# Tuning a nanobody against 2-iminobutanoate/2-iminopropanoate deaminase

This site on 2-iminobutanoate/2-iminopropanoate deaminase posed a mixed chemical problem. Acidic and basic side chains lay among small nonpolar patches and stretches of backbone, so a binder had to bury surface without stranding polar groups. All structures and binding outcomes here came from computation, not experiment.

Target sequence: MEITRLHVGKRLSEVAIHNNTIYLAGQIAEDTTQGIVGQTREVLGHVDRLLMEAGSDKTCILSCQIYIADMKDFDGMNEVWDDWVASGHTPPRATVEAKLANPACLVEIVIIAAER

Starting nanobody: QVQLVESGGGLVQAGGSLRLSCAASGSTISTYVMGWYRQAPGKERELVAAIFRDGSTGYADSVKGRFTISRDNAKNTVYLQMNSLKPEDTAVYYCNFLAPPPGSGGGRRKLYWGKGTPVTVSS

Structure prediction before any mutation:
Amino acid sequence: MEITRLHVGKRLSEVAIHNNTIYLAGQIAEDTTQGIVGQTREVLGHVDRLLMEAGSDKTCILSCQIYIADMKDFDGMNEVWDDWVASGHTPPRATVEAKLANPACLVEIVIIAAER
Amino acid sequence: QVQLVESGGGLVQAGGSLRLSCAASGSTISTYVMGWYRQAPGKERELVAAIFRDGSTGYADSVKGRFTISRDNAKNTVYLQMNSLKPEDTAVYYCNFLAPPPGSGGGRRKLYWGKGTPVTVSS
């Protein structure tokens, strides 16, 4: 089965689709002057947009890995997440502290989803 | 051969409305997730609306509440009703396949982009 890619750049693609499974590149905020609440809203907005472009949505998420630059921001990230997540379709999720590639990024989210 | 043909664009004043059509041949669009995209001059093409197989819909934040995607299965046609148009909606609009039927073995996703249908919203 062929791999479909969306938003193909020189270094990475934002989306790869294979065997009814959607893989998103790690999502980060564009406006990194925001605190954790603002950055998380942007990141989850990117997830919503990319899943829709792949023909799916957040009810079909199979796996969610969250990287936070500092665990002090765990509660702020969860405030946004808890408001956003699909009731009855919460995904498996892991959250860990990590030094992110851009030090102004507070959160990065990696998503694997099924086709809808 | 599968084709998607966009139509219905034109010049309209801000606050006005247009209805775009995407007529499909060579494929039954009701079995696919279908979408409308737009590309403004100097910008990347962006998805603005999607319609899923069960008839549910999704929209980009920039058009939510103003645009409505719909489908007429008998005419094998997808529509985009655009209301309360703004100058920033000026773009060439395109339709395409977003996702094939589940279990189709990786079926059809995006075709080559057609000519699209240009929309100009004057202030």
């Amino acid at each position: 089965m062929e791999i479909t890619r969306l938003h193909v750049g020189k270094r990475l693609s934002e989306v790869a689709i294979h065997n009814n499974t959607i893989y998103l590149a790690g999502q980060i905020a564009e406006d990194t002057t925001q605190g954790i609440v603002g950055q998380t809203r942007e990141v989850l907005g990117h997830v919503d947009r990319l899943l829709m472009e792949a023909g799916s949505d957040k009810t079909c998420i199979l796996s969610c890995q969250i990287y936070i630059a500092d665990m002090k921001d765990f509660d702020g990230m969860n405030e946004v997440w808890d408001d956003w997540v699909a009731s009855g379709h919460t995904p498996p999720r892991a959250t860990v502290e990590a030094k992110l590639a851009n030090p102004a990024c507070l959160v990065e989210i990696v998503i694997i989803a099924a086709e809808r | 051969q599968v084709q998607l043909v966009e139509s219905g664009g034109g010049l309209v004043q801000a606050g006005g409305s247009l209805r775009l059509s995407c007529a499909a041949s060579g494929s039954t669009i009701s079995t696919y997730v279908m979408g409308w995209y737009r590309q403004a001059p100097g910008k990347e093409r962006e998805l603005v609306a999607a319609i899923f197989r069960d008839g549910s819909t999704g929209y980009a934040d920039s058009v939510k509440g103003r645009f409505t995607i719909s489908r007429d299965n008998a005419k094998n046609t997808v529509y985009l009703q655009m209301n309360s148009l703004k100058p920033e909606d000026t773009a060439v609009y395109y339709c395409n396949f977003l996702a094939p039927p589940p279990g189709s073995g990786g079926g059809r996703r995006k075709l080559y982009w057609g000519k699209g249908t240009p929309v100009t919203v004057s202030s």

Numbering runs sequentially along each chain, not by an antibody scheme. All substitutions were in the binder.

## A99V + G103D

Predicted target affinity was far lower than for the starting design. In CDR3, A99 had grazed target A54 and G55, and G103 target N20. The mutant could not be placed reliably, leaving it unclear whether added bulk, charge or lost flexibility was responsible.

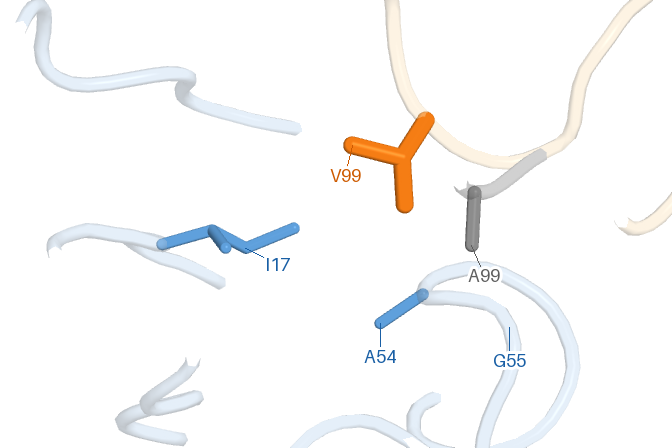
A99V overlaid on the earlier pose, with the old side chain gray, the new one orange, and target I17, A54 and G55 blue. Here and below, any dashes link polar atoms that lie close in one sampled model; some don't hold up in repeat predictions, and the text doesn't count them.

## V33D + R108S

The computed call was that binding went sharply down. V33 in CDR1 had rested against target G55, while R108 in CDR3 had no stable partner. No dependable pose emerged, though burying aspartate against a glycine would plausibly be costly.

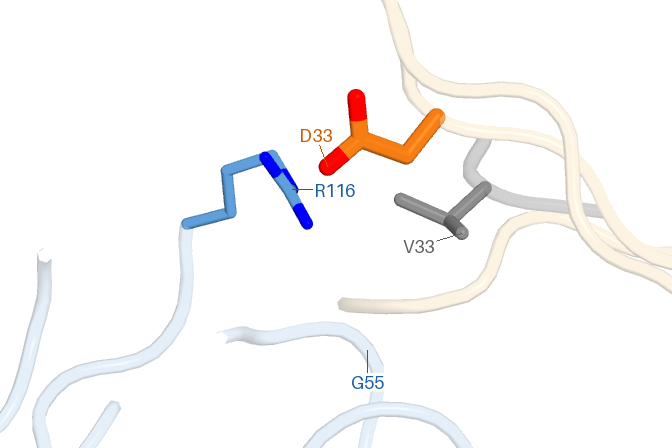
V33D with target G55 and R116.

## T31I + P100R

Set against the starting design, this mutant was predicted to be inferior. T31 in CDR1 had made no lasting contact, and P100 in CDR3 only brushed target E115. Arginine might have paired with that acid, but the binding geometry was too uncertain to tell.

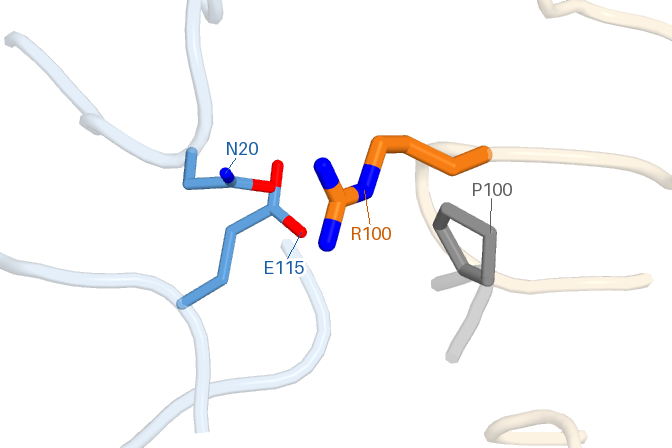
P100R overlaid on the earlier pose, with target N20 and E115.

## L98Y + P100K

With these substitutions, the target was engaged far worse in the model. L98 in CDR3 had lain against target E53, and the mutant's placement was unresolved. Tyrosine may have been too large, or losing proline may have loosened the loop.

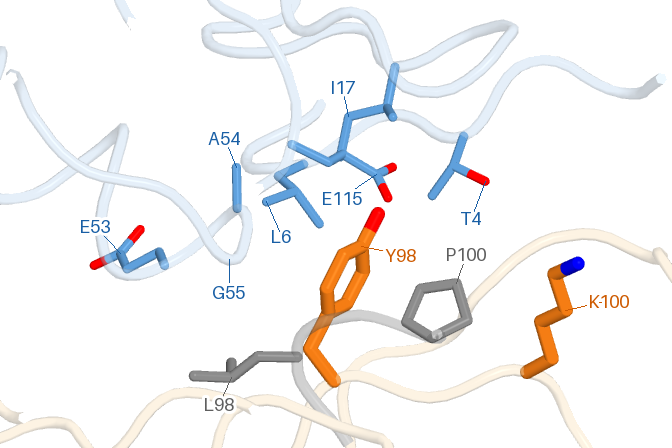
L98Y + P100K with target residues including E53, A54 and E115.

## G103L + K110V

Following this pair, the nanobody was expected to bind much more weakly. The two CDR3 positions had only skimmed target N20 and L6, respectively. The mutant had no trustworthy pose, and such faint contacts did not explain the loss.

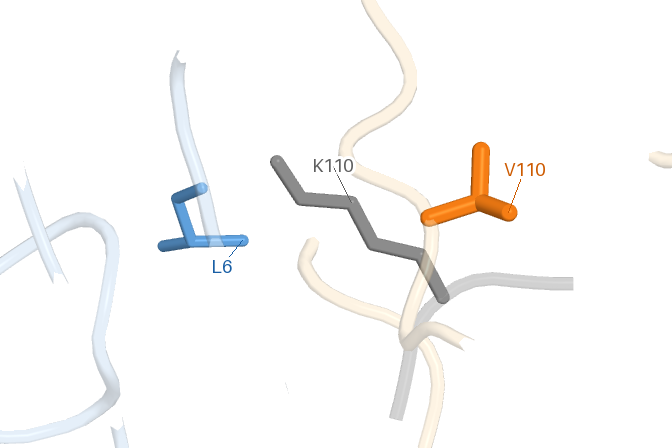
K110V with target L6.

## Y59E + R109I

This mutant was flagged as probably looser than the starting design. Y59 in CDR2 had hardly reached target M52. R109 in CDR3, however, had leaned on target T4 and I17, hydrogen-bonded to the A54 backbone and formed a salt bridge with E115. No reliable pose was obtained, but isoleucine could supply neither polar side-chain interaction.

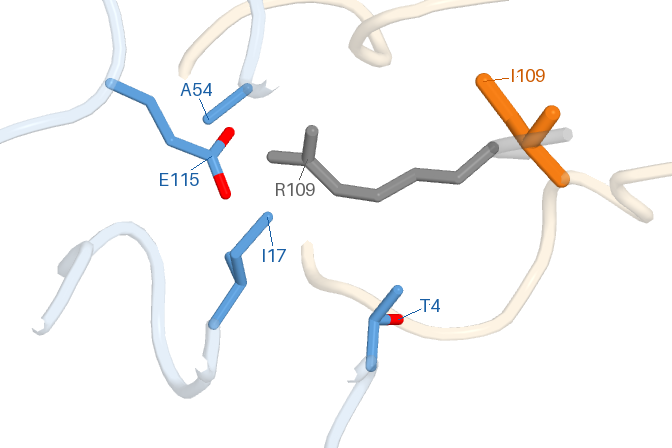
R109I overlaid on the earlier pose, with target T4, I17, A54 and E115.

## S56Q + A99G

Predicted affinity was higher, and this became the best design so far. In CDR2, the hydrogen bond from S56 to target R116 gave way to packing by the longer glutamine. G99 lost alanine's light touch on target A54 and G55, and binder R109 left target I17. Better coverage of R116 or a freer CDR3 could have helped.

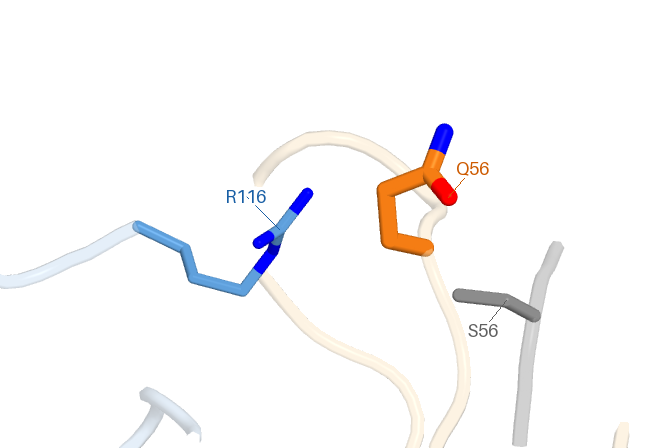
S56Q with target R116.

## D54N + Y59F

The call was that modelled binding fell steeply from the best design so far. D54 in CDR2 had nestled against target R116 in a salt bridge, whereas Y59 was marginal. The mutant could not be positioned with confidence. Neutralizing the aspartate was a plausible cause, though not an isolated one.

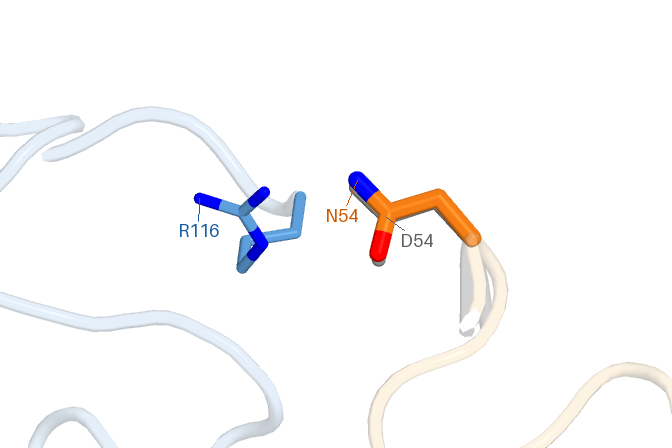
D54N overlaid on the earlier pose, with target R116.

## F52L + R53T

Beside the best design so far, computed binding was markedly inferior. In CDR2, F52 had covered target M52, G55, S56 and R116, while R53 hydrogen-bonded to N20 and the R116 backbone. No credible pose resulted, perhaps because the smaller replacements lacked the ring's breadth and arginine's reach.

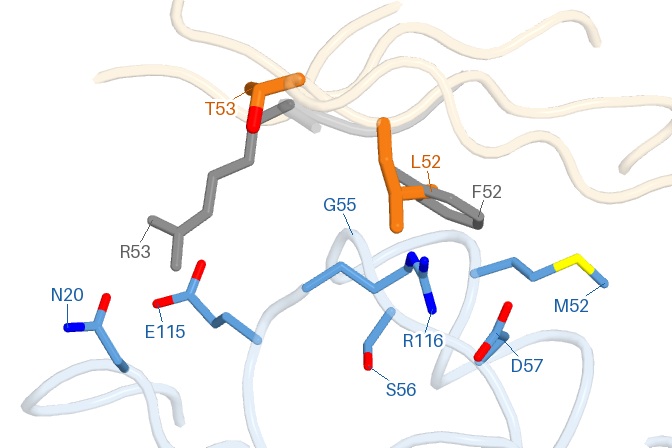
F52L + R53T with target residues including N20, M52, G55 and R116.

## P101A + R108V

With these in place, predicted engagement was better, and both were carried forward. Position 101 in CDR3 had no steady partner before or after. R108 had grazed target E2, I3 and T4, whereas valine settled against E2, and binder L111 gained contact with target E53. The loop may have seated more snugly.

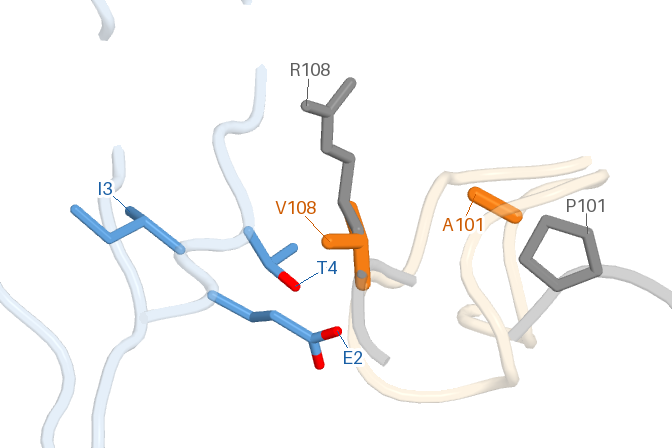
P101A + R108V with target E2, I3 and T4.

## V33H + R109I

Following this change, modelled binding was much weaker. H33 still met target G55. I109 kept a backbone hydrogen bond to target T4 but lost the packing there and the E115 salt bridge. Binder R53 and L111 also let go of target R116 and E53. Both R109I mutants had now fared worse, suggesting that the charge pair mattered.

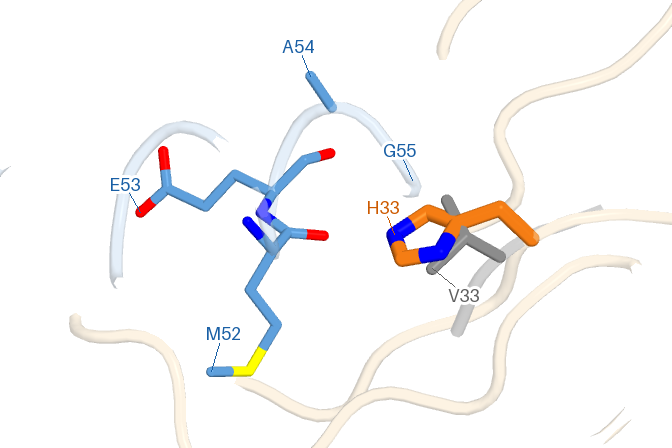
V33H with target M52, E53, A54 and G55.

## F52E + R53E

This mutant was flagged as probably far looser than the best design so far. It gave up the ring over target M52 and the arginine bonded to the R116 backbone, and its pose was uncertain. Glutamate would suit neither a methionine patch nor a backbone carbonyl, and target D57 and E115 may have repelled it.

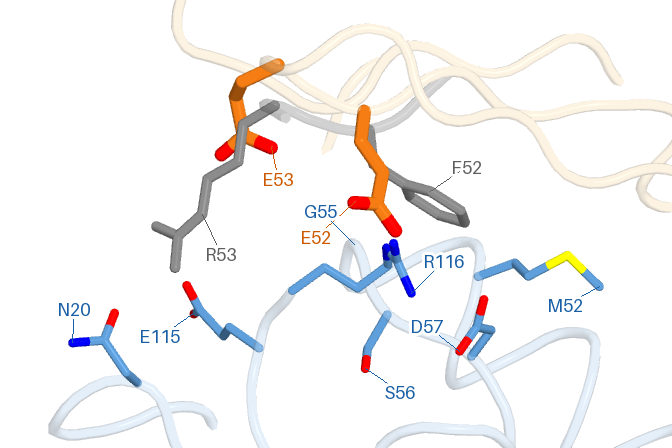
F52E + R53E overlaid on the earlier pose, with target residues including M52, D57, E115 and R116.

## V33T + F52Y

Computed affinity was higher, making this the best design so far. T33 preserved the contact with target G55. Y52 stayed against target M52 and R116, trading contact with G55 and S56 for hydrogen bonds to D57 and R116, while binder Q56 stopped packing against R116. A hydroxyl-bearing ring seemed suited to this nonpolar patch with a charged rim.

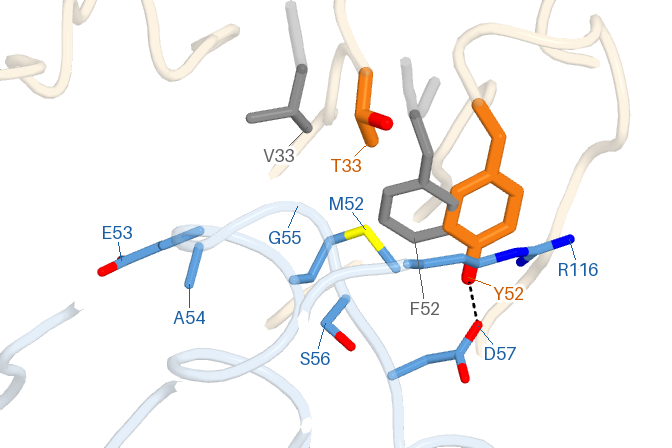
V33T + F52Y with target residues including M52, G55, D57 and R116.

## A50Q + V108S

Here the prediction was that binding went down. Position 50 in CDR2 exchanged packing against target M52 for a hydrogen bond to its backbone, and S108 swapped packing for a backbone hydrogen bond to target E2. Framework Y37 lost target R49 and E53. New contacts from binder Y52 and R53 apparently did not compensate.

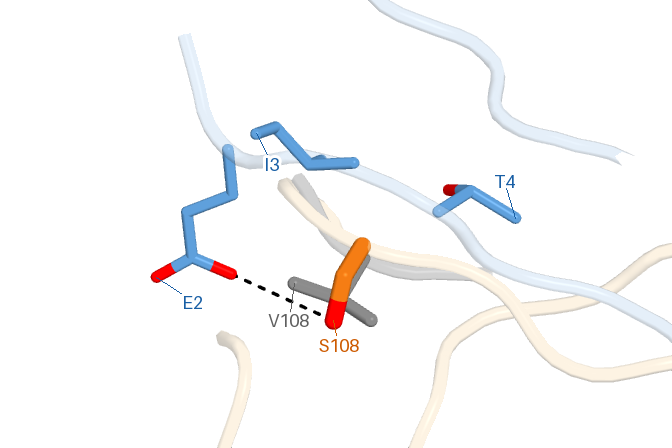
V108S with target E2, I3 and T4.

## L98E + G107R

Against the best design so far, predicted binding was greatly inferior. L98 had sat against target A54, and G107 in CDR3 had skimmed target E2 and T4. The complex was poorly defined, but a carboxylate beside A54 and the acidic E53 was a likely mismatch.

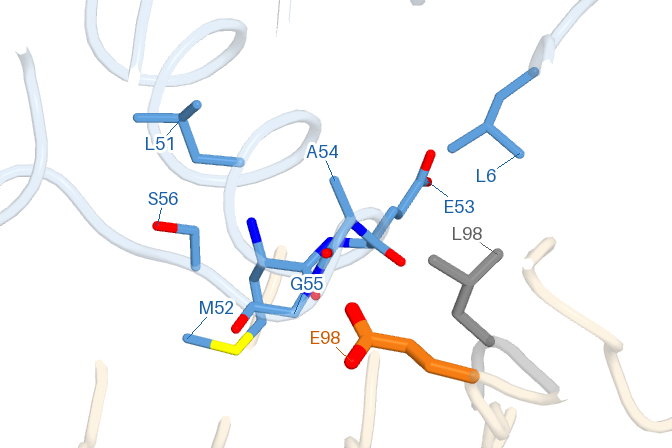
L98E overlaid on the earlier pose, with target residues including L6, E53 and A54.

## Y52F + V108R

With both reversions, the modelled target was engaged about as well as by the best design so far, which was retained. F52 lost tyrosine's hydrogen bonds but regained target G55 and S56, and R108 reached target E2 and I3. Binder D54 and Q56 closed on target R116, while Y37 lost target R49 and E53. Gains and losses may have cancelled.

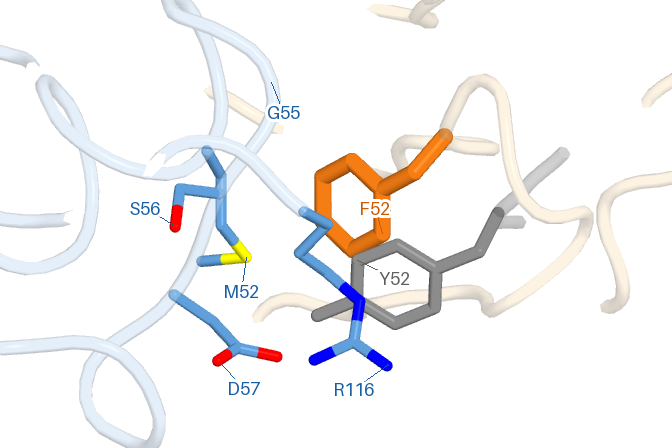
Y52F with target M52, G55, S56, D57 and R116.

## Y52Q + Q56Y

After this exchange, expected binding was much weaker. Q52 touched target M52 and G55 and hydrogen-bonded to R116 and the M52 and S56 backbones. Y56 lay against target M52, D57 and R116, bonding to D57. Binder D54 gained a salt bridge, but Y37 lost its packing. These plentiful contacts did not explain the drop, although every mutant lacking a ring at 52 had fared badly.

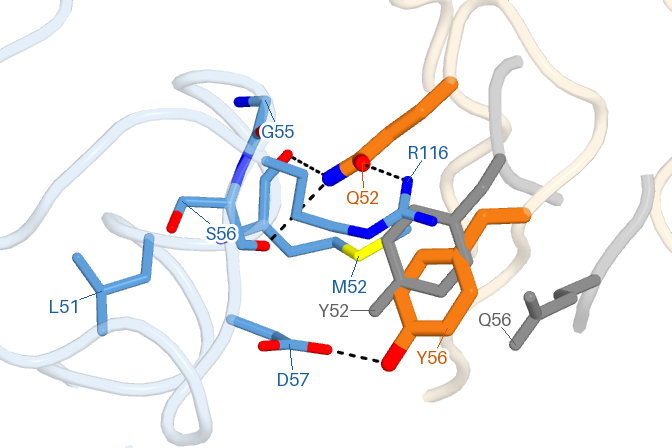
Y52Q + Q56Y with target residues including M52, S56, D57 and R116.

## L98T + G107S

This pair was flagged as probably much looser than the best design so far, and no firm pose was found. Threonine may have been too short and polar to replace leucine against target A54. Alternatively, serine may have restricted the loop where G107 had passed target E2 and T4.

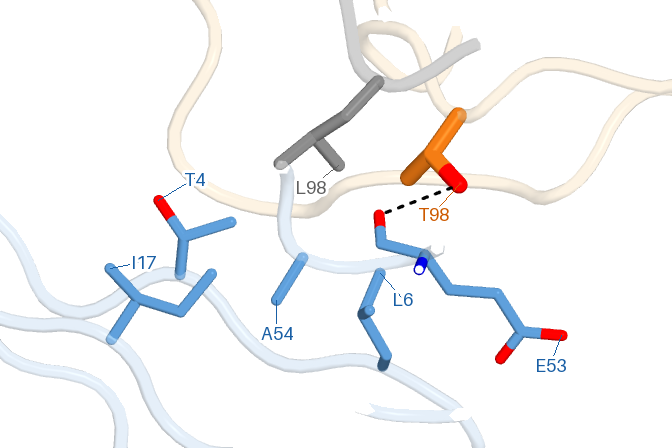
L98T with target T4, L6, I17, E53 and A54.

## The best design and what this target wants

The best design overall carried V33T + F52Y + S56Q + A99G + P101A + R108V. It had a confidently modelled interface and was predicted to bind far better than the start.

Final nanobody: QVQLVESGGGLVQAGGSLRLSCAASGSTISTYTMGWYRQAPGKERELVAAIYRDGQTGYADSVKGRFTISRDNAKNTVYLQMNSLKPEDTAVYYCNFLGPAPGSGGGVRKLYWGKGTPVTVSS

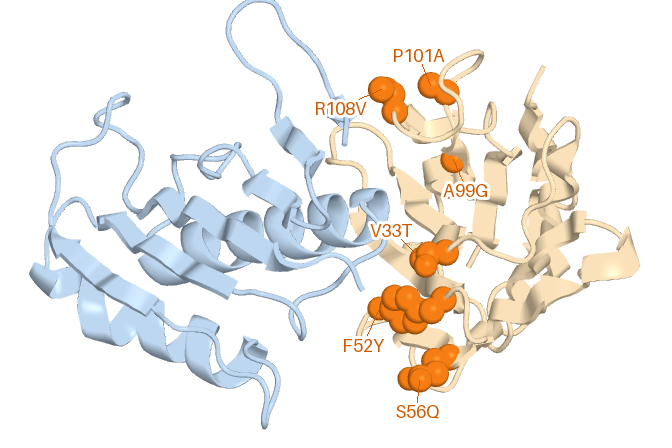
The final complex, with the target pale blue, the binder pale orange and side chains that differ from the start as orange spheres.

Because substitutions came in pairs, individual preferences remained inferences. In CDR2, the predictions favored an aromatic residue at 52 over target M52, either tyrosine or phenylalanine, with a small A50 nearby. They also favored R53, D54 and Q56 around target R116, although the D54 salt bridge was not seen in the final model.

In CDR3, they favored leucine at 98 against target A54 and arginine at 109 between target T4 and E115, with glycines at 99, 103 and 107. Position 108 accepted valine or arginine near target E2. In CDR1, position 33 suited compact, neutral threonine or valine against target G55. Binder Y37, L47, L111 and W113, never substituted, completed the cover over target R49, M52 and E53.

The predictions argued against acids at 33, 52, 53 or 98, against removing the ring at 52 or the charge at 109, and against trading close packing for extra hydrogen bonds.